# Fitting a minibinder to a surface of charges and hydrophobic patches

A surface that mixes charged groups with hydrophobic patches is awkward to bind. Covering the hydrophobic parts pays, but stripping water from the neighboring charges costs energy unless they find new partners. Here a 92-residue minibinder faces such a site on a nucleotidyltransferase domain-containing protein from a Candidatus Jordarchaeia archaeon.

Target sequence, possibly a single domain of the protein: MPGLELTSEVLKRLKTFFDKIEDLDFVVVYGSFARGDSTPTSDIDLALKFHTQTNYSKVSKIIMDLAKNLQVVEDRIDLLPLQEDLPIELLFKIVRDGIFITGNHESYKKFRDKTISMYLDFKLFKEKLKLQEKYLKTLIAETSPKPQK

Starting binder: DALFREVRQKVNYLAAYQKYEDAAKAIRDGVARAKEPDKEDLRMSASVAGYGFAKRFFGKERAEEFLAEAKRVLNLSDEEVEEVRERVRRSE

The two are predicted to dock like this:
């Protein structure tokens, strides 16, 4: 059975839907749906930046209303409220794959630029740790006690 | 169903922060609130949601950490653990 695809019509429907939600700074679609490599059972991954603090009931209602709008089951929608303290690996995947839907584009651009900068720092740190780990494993092997007998 | 949706959303949110024990406890608490015929479906579908989120965005090792917490907190059998993995694989 054909699944929902990210077309210009779907993008317009998403924009129209989210424009009605006053508390949104910006909305981004990401993941396989944004990349165009989704399957009929793949989730629709959405990241929403709110101006004010959100809660599970507010997010739940948005999911319900969007599922009705897109004519998909609610399980197909993953909606993530964006916060800067989310793990950088996740934030990077959002901006790497992300397609801006609606809201304050300059706010999204600042978020994206900051996320990319932080992710590059994280990658450099991770690479340094891999080199240190490899060195330590070599050192431990070379300094392990030899049997006396 | 509103309960399923809220539990799934809470699990995904906690998994996004890599708070896997808290995510498993959120499933347990949701299962306790569910009607008896719904308990197994909620327990499994929310476990699938948490494992799937962790795998998509943090990789298999982090997803296995979530699944270990879910197994312990929810008393998943070895067969149920494998079913969680398989359901996520089918949706990829």
């Amino acid at each position: 059975m054909p699944g929902l695809e990210l077309t210009s019509e779907v993008l317009k429907r998403l924009k129209t839907f989210f424009d009605k939600i006053e508390d949104l700074d910006f909305v981004v679609v990401y993941g396989s749906f944004a990349r165009g490599d989704s399957t009929p059972t793949s989730d629709i991954d959405l990241a929403l930046k709110f101006h004010t603090q959100t809660n599970y009931s507010k997010v739940s209602k948005i999911i319900m209303d969007l599922a009705k709008n897109l004519q998909v089951v609610e399980d197909r929608i993953d909606l993530l409220p964006l916060q800067e303290d989310l793990p950088i690996e996740l934030l990077f995947k959002i901006v790497r794959d992300g397609i801006f839907i609606t809201g304050n584009h300059e706010s999204y651009k600042k978020f994206r630029d900051k996320t990319i900068s932080m992710y590059l720092d994280f990658k450099l740190f991770k690479e340094k740790l891999k080199l240190q780990e490899k060195y330590l494993k070599t050192l431990i092997a070379e300094t392990s006690p030899k049997p006396q007998k | 169903d509103a309960l399923f949706r809220e539990v799934r959303q809470k699990v995904n949110y906690l998994a996004a922060y890599q708070k896997y024990e808290d995510a498993a406890k959120a499933i347990r608490d949701g299962v306790a609130r569910a009607k008896e015929p719904d308990k197994e479906d909620l327990r499994m579908s929310a476990s699938v949601a948490g494992y799937g989120f962790a795998k998509r965005f943090f990789g298999k090792e982090r997803a296995e950490e979530f699944l270990a917490e879910a197994k312990r907190v929810l008393n998943l059998s070895d067969e149920e653990v494998e079913e969680v993995r398989e359901r996520v694989r089918r949706s990829e």

All structures and effects described here come from computation, with no experimental measurement behind them. Each trial makes one or more mutations in the best binder so far, called the reference, and is judged against it.

## 1. What does F53W do?

F53, on the binder's third helix, rests against target L90. With tryptophan there, the design ranks lower and has no reliable binding pose. The larger ring may fit poorly, and F53 stays.

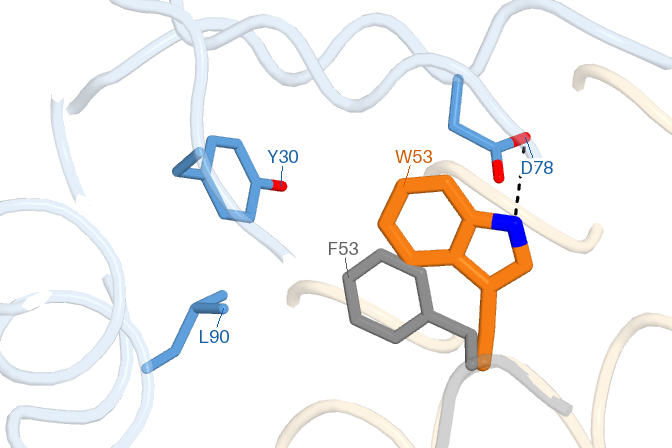
F53W beside target Y30, D78 and L90, with the old side chain gray, the new one orange and target residues blue. Each close-up shows one of several predicted models, with close polar atoms joined by dashes; some don't hold up in repeat predictions, and the text doesn't count them.

## 2. How does E92H affect the interface?

E92, the binder's C-terminal residue, only grazes target T39. Histidine is computed to be strongly unfavorable and is dropped. The variant cannot be placed with confidence, a result that so faint a contact does not explain.

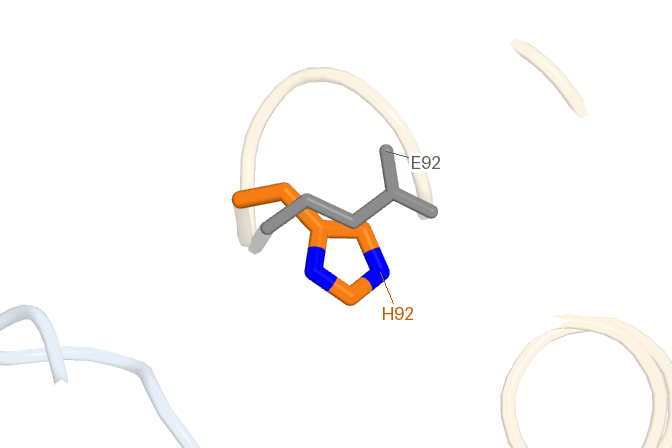
E92H laid onto the reference pose, with no target residue near enough to draw.

## 3. Does R8Y suit the site?

R8, on the binder's first helix, forms salt bridges with target D43 and D78. It also lies against target D75 and hydrogen-bonds to its backbone. With tyrosine, the modelled interface deteriorates sharply, and no dependable pose emerges. A neutral ring probably cannot replace a positive charge among these carboxylates, so R8 remains.

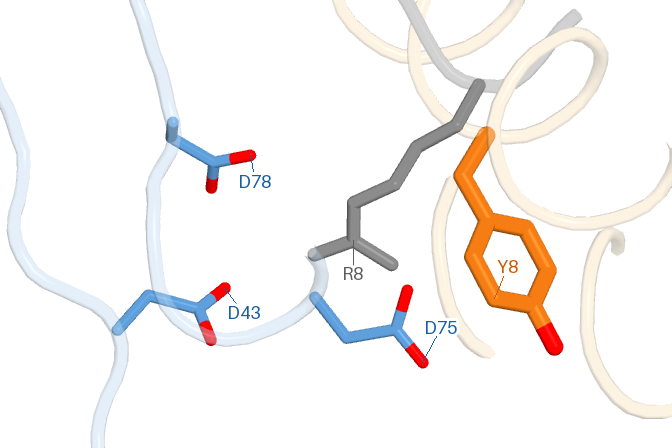
R8Y with target D43, D75 and D78.

## 4. What about E92R?

This mutation reverses the charge of the binder's terminal glutamate, which lightly touches target T39. It is predicted to be very harmful, leaves the pose uncertain and is discarded. Since histidine also fares badly, the glutamate itself may matter, though its contacts do not show why.

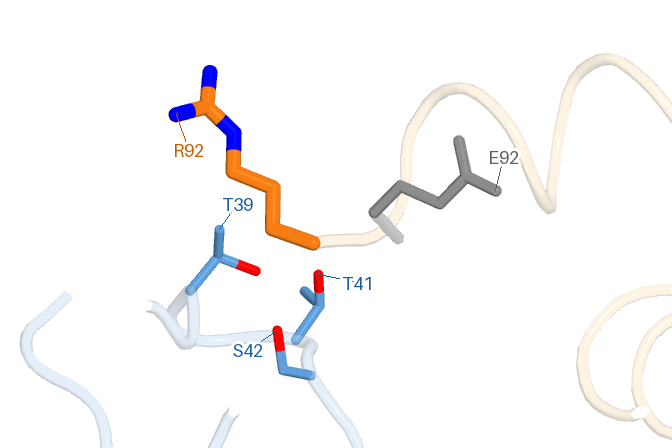
E92R laid onto the reference pose, near target T39, T41 and S42.

## 5. What follows from S91E?

S91, on the binder's fifth helix, brushes target T39, T41 and S42. The glutamate variant ranks far lower and lacks a convincing pose. Extra bulk or negative charge near the target's acidic residues could be responsible. Serine is retained.

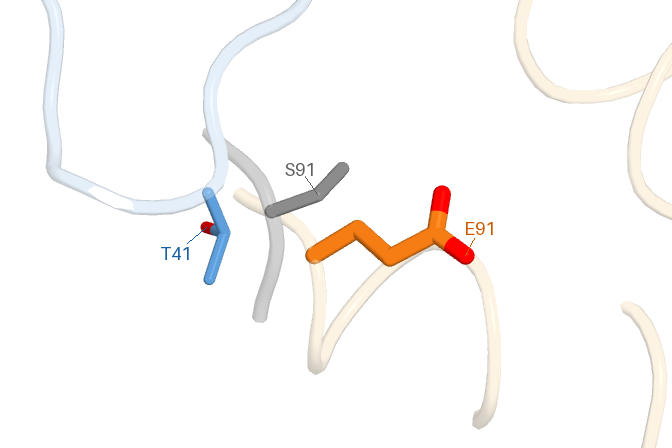
S91E next to target T41.

## 6. How do K10D, R90K and E92A fare together?

Binder K10, on the first helix, leans on target Y56, while binder R90 and E92 skim target T41 and T39, respectively. The combination is predicted to destabilize the complex and is set aside. No clear pose results. Losing lysine's long chain against the aromatic ring may contribute, but this trial cannot separate the mutations.

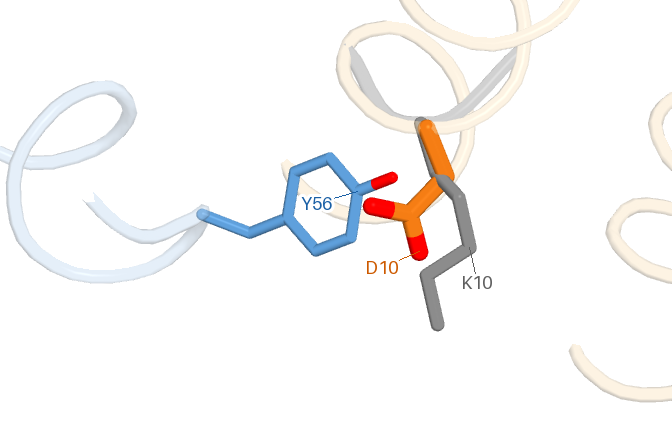
K10D laid onto the reference pose, beside target Y56.

## 7. What happens with A16L and Y17K?

Both sit on the binder's first helix. A16 lightly touches target L80, L86, P87 and L90. Binder Y17 hydrogen-bonds to target Q83 and D85 and rests on D85 and L86. The pair is computed to be highly unfavorable, with no trustworthy pose, and is not kept. Crowding by leucine and loss of the tyrosine's contacts are both possible causes.

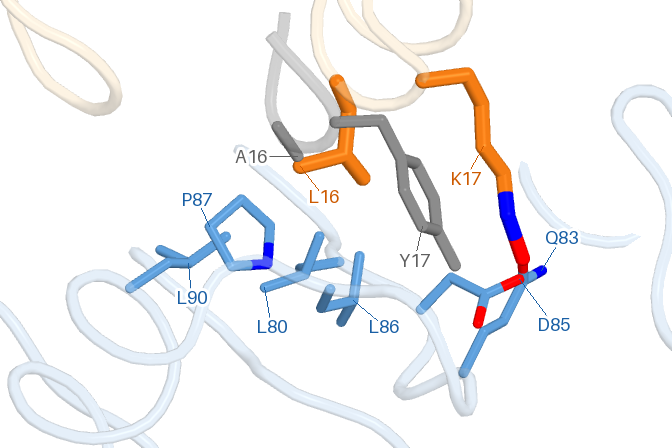
Y17K and A16L among target L80, Q83, D85, L86, P87 and L90.

## 8. Where do R5F and Q18H lead?

R5, on the binder's first helix, forms a salt bridge with target E74, hydrogen-bonds to S60 and lies along I63 and M64. Binder Q18, in a loop, meets target P87. The modelled interface deteriorates greatly and the binder's placement becomes unclear. The lost salt bridge is a plausible cause, though Q18H may share the blame. The starting design remains the reference.

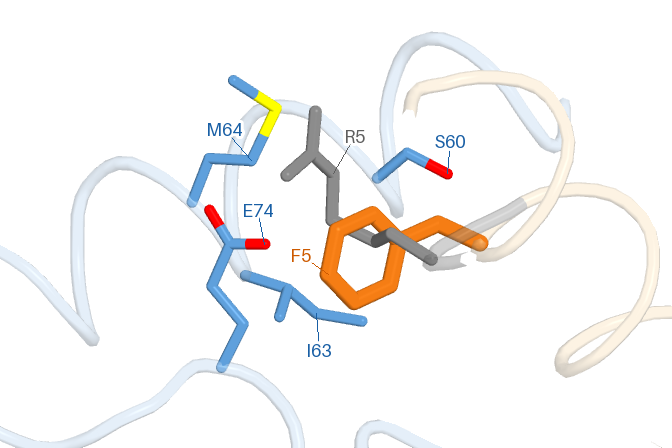
R5F with target S60, I63, M64 and E74.

## 9. What does G52K change?

G52, on the binder's third helix, makes no lasting contact with the target. Lysine is predicted to be helpful, and this design becomes the reference. K52 forms a salt bridge with target D43, suggesting that the acidic patch can use another positive partner.

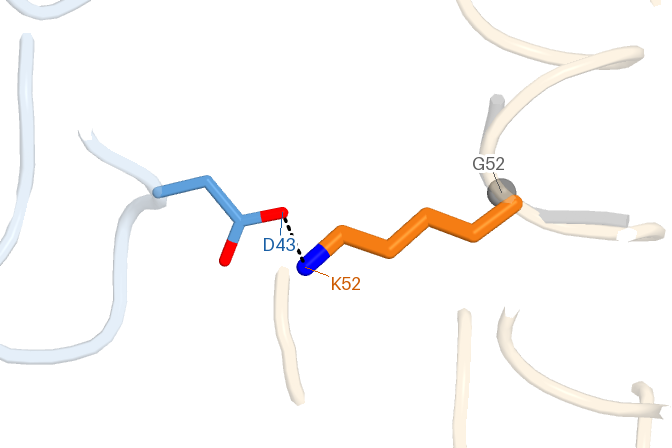
G52K with target D43.

## 10. How does E6Y compare?

E6, on the binder's first helix, makes glancing contact with target S57 and S60. Tyrosine ranks lower and gives no reliable pose, so glutamate stays. These light contacts offer little explanation.

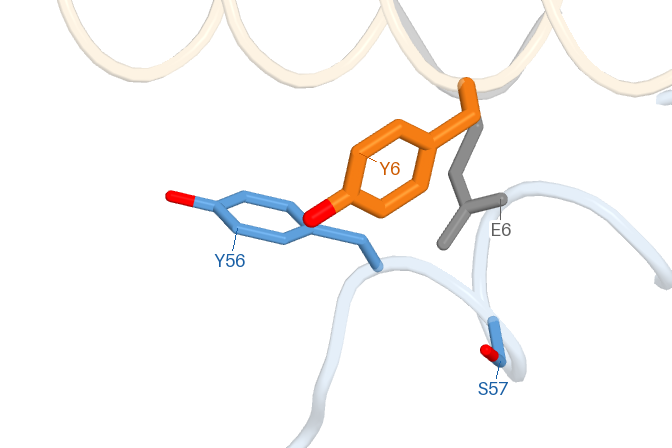
E6Y beside target Y56 and S57.

## 11. What is the effect of F57M?

F57, on the binder's third helix, sits against target Y30 and L90 and has a backbone hydrogen bond with target K93. With methionine, the modelled interface improves, and the mutation joins the reference. M57 still packs against target Y30 and L90, so a flexible hydrophobic chain may settle there more easily than a rigid ring.

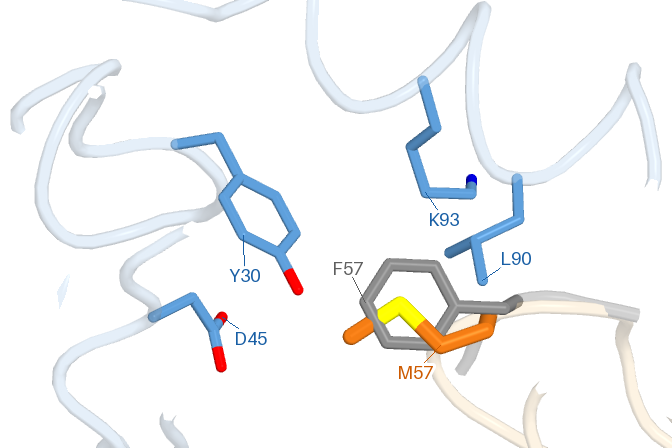
F57M with target Y30, D45, L90 and K93.

## 12. What comes of Q9A and Y17A?

On the binder's first helix, Q9 rests on target V59. Binder Y17 still hydrogen-bonds to target Q83 and D85 and lies against D85 and L86. Trimming both to alanine is computed to be favorable, and both mutations are carried forward.

A9 keeps the contact with target V59, while A17 only grazes target D85, L86 and P87. Binder E6 now meets target Y56. Binder R8 trades its salt bridge with target D75 for one with D78 and hydrogen-bonds to the backbone of target I77. Smaller side chains may let the helix settle differently, though neither mutation can be credited alone.

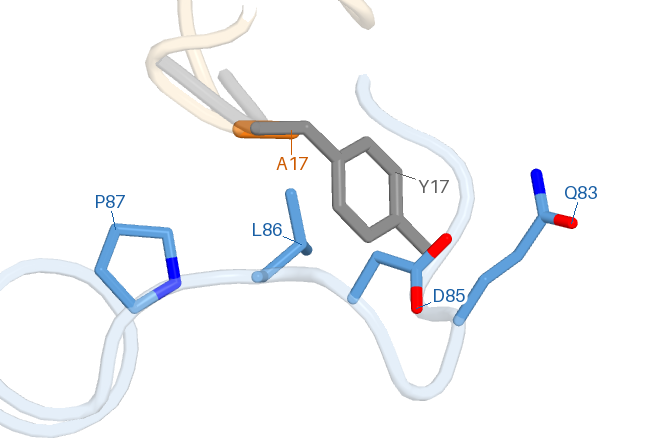
Y17A with target Q83, D85, L86 and P87.

## 13. How do A9Q, K19L and F58M work together?

Binder A9 touches target V59, the binder's loop residue K19 forms a salt bridge with target D85, and F58 on its third helix lies against target P87 and L90. The set is predicted to destabilize the complex severely and is rejected. No dependable pose remains. Leucine cannot preserve the salt bridge, which may matter, but so may the restored glutamine or the missing aromatic ring.

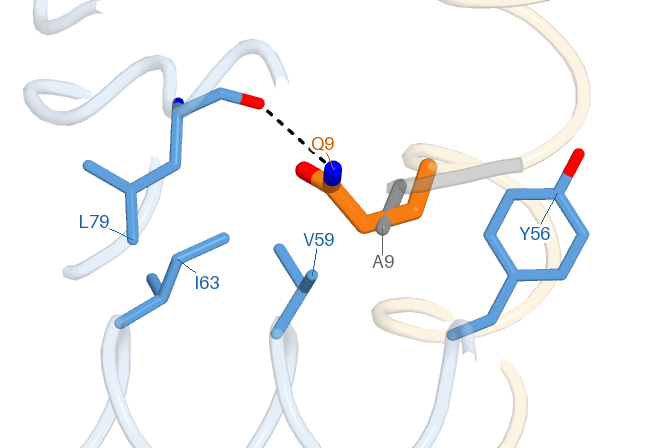
A9Q with target Y56, V59, I63 and L79.

## 14. What do A15L, A16H and M57K bring?

On the binder's first helix, A15 has no stable target contact, and A16 skims target L80, L86, P87 and L90. Binder M57 rests on target Y30 and L90, with a backbone hydrogen bond to K93. The variant ranks far higher and becomes the reference.

Binder K57 forms salt bridges with target D43, D45 and D78. Binder H16 hydrogen-bonds to target D78 and fits against D78, L80 and L90, while L15 still has no steady partner on the target. Elsewhere, binder R8 moves from target I77 and D78 to E74 and D75, and binder A9 takes over from R5 in packing against target S60.

The gain probably reflects lysine answering the clustered negative charges and histidine serving both polar and hydrophobic neighbors, but their separate contributions are untested.

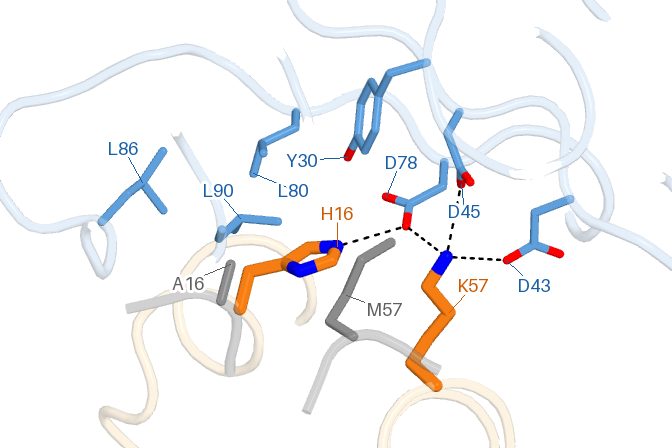
A16H and M57K with target Y30, D43, D45, D78, L80, L86 and L90.

## 15. How does the interface respond to K52G?

Binder K52 now forms a salt bridge with target D75. Restoring glycine is predicted to be harmless: the design ranks about the same, and the reference keeps its lysine. G52 has no steady target contact. With K57 serving the acidic patch, the charge at position 52 may have become dispensable.

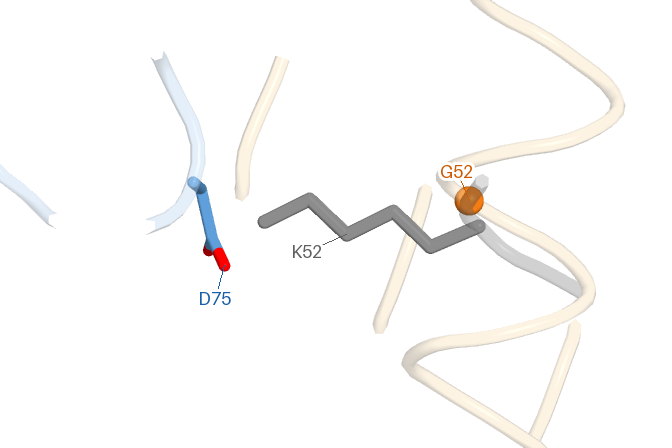
K52G with target D75.

## What does this target want from a binder?

The best design comes from trial 14. It carries Q9A, A15L, A16H, Y17A, G52K and F57K (by way of methionine), ranks far higher than the start, and has a confidently predicted interface.

Final binder: DALFREVRAKVNYLLHAQKYEDAAKAIRDGVARAKEPDKEDLRMSASVAGYKFAKRKFGKERAEEFLAEAKRVLNLSDEEVEEVRERVRRSE

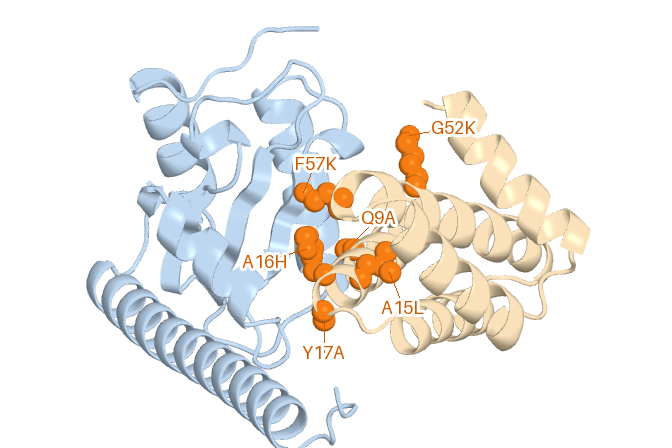
The final complex, with the target pale blue, the binder pale orange and side chains that differ from the start as orange spheres.

The predictions favor long, positive side chains facing the target's carboxylates. Binder K57 meets target D43, D45 and D78, with binder R56 also reaching D43. Binder R5 and R8 cover target E74 and D75 between them, and binder K19 pairs with target D85. Lysine at binder position 52 appears optional in this setting.

They also favor rings that combine packing with hydrogen bonding. Binder H16 spans target D78, L80 and L90, while binder Y13, never mutated, lies across target Y56, P81 and L86 and hydrogen-bonds to D85. Small residues at binder positions 9 and 17 are favored as a pair.

The predictions argue against tyrosine at binder positions 6 and 8, tryptophan at 53, glutamate at 91 and replacing E92, even though several of these positions make little contact with the target. Mutations at binder R5, K10, Q18, K19, F58 and R90 rank lower only as parts of combinations, so the case for preserving each is less certain.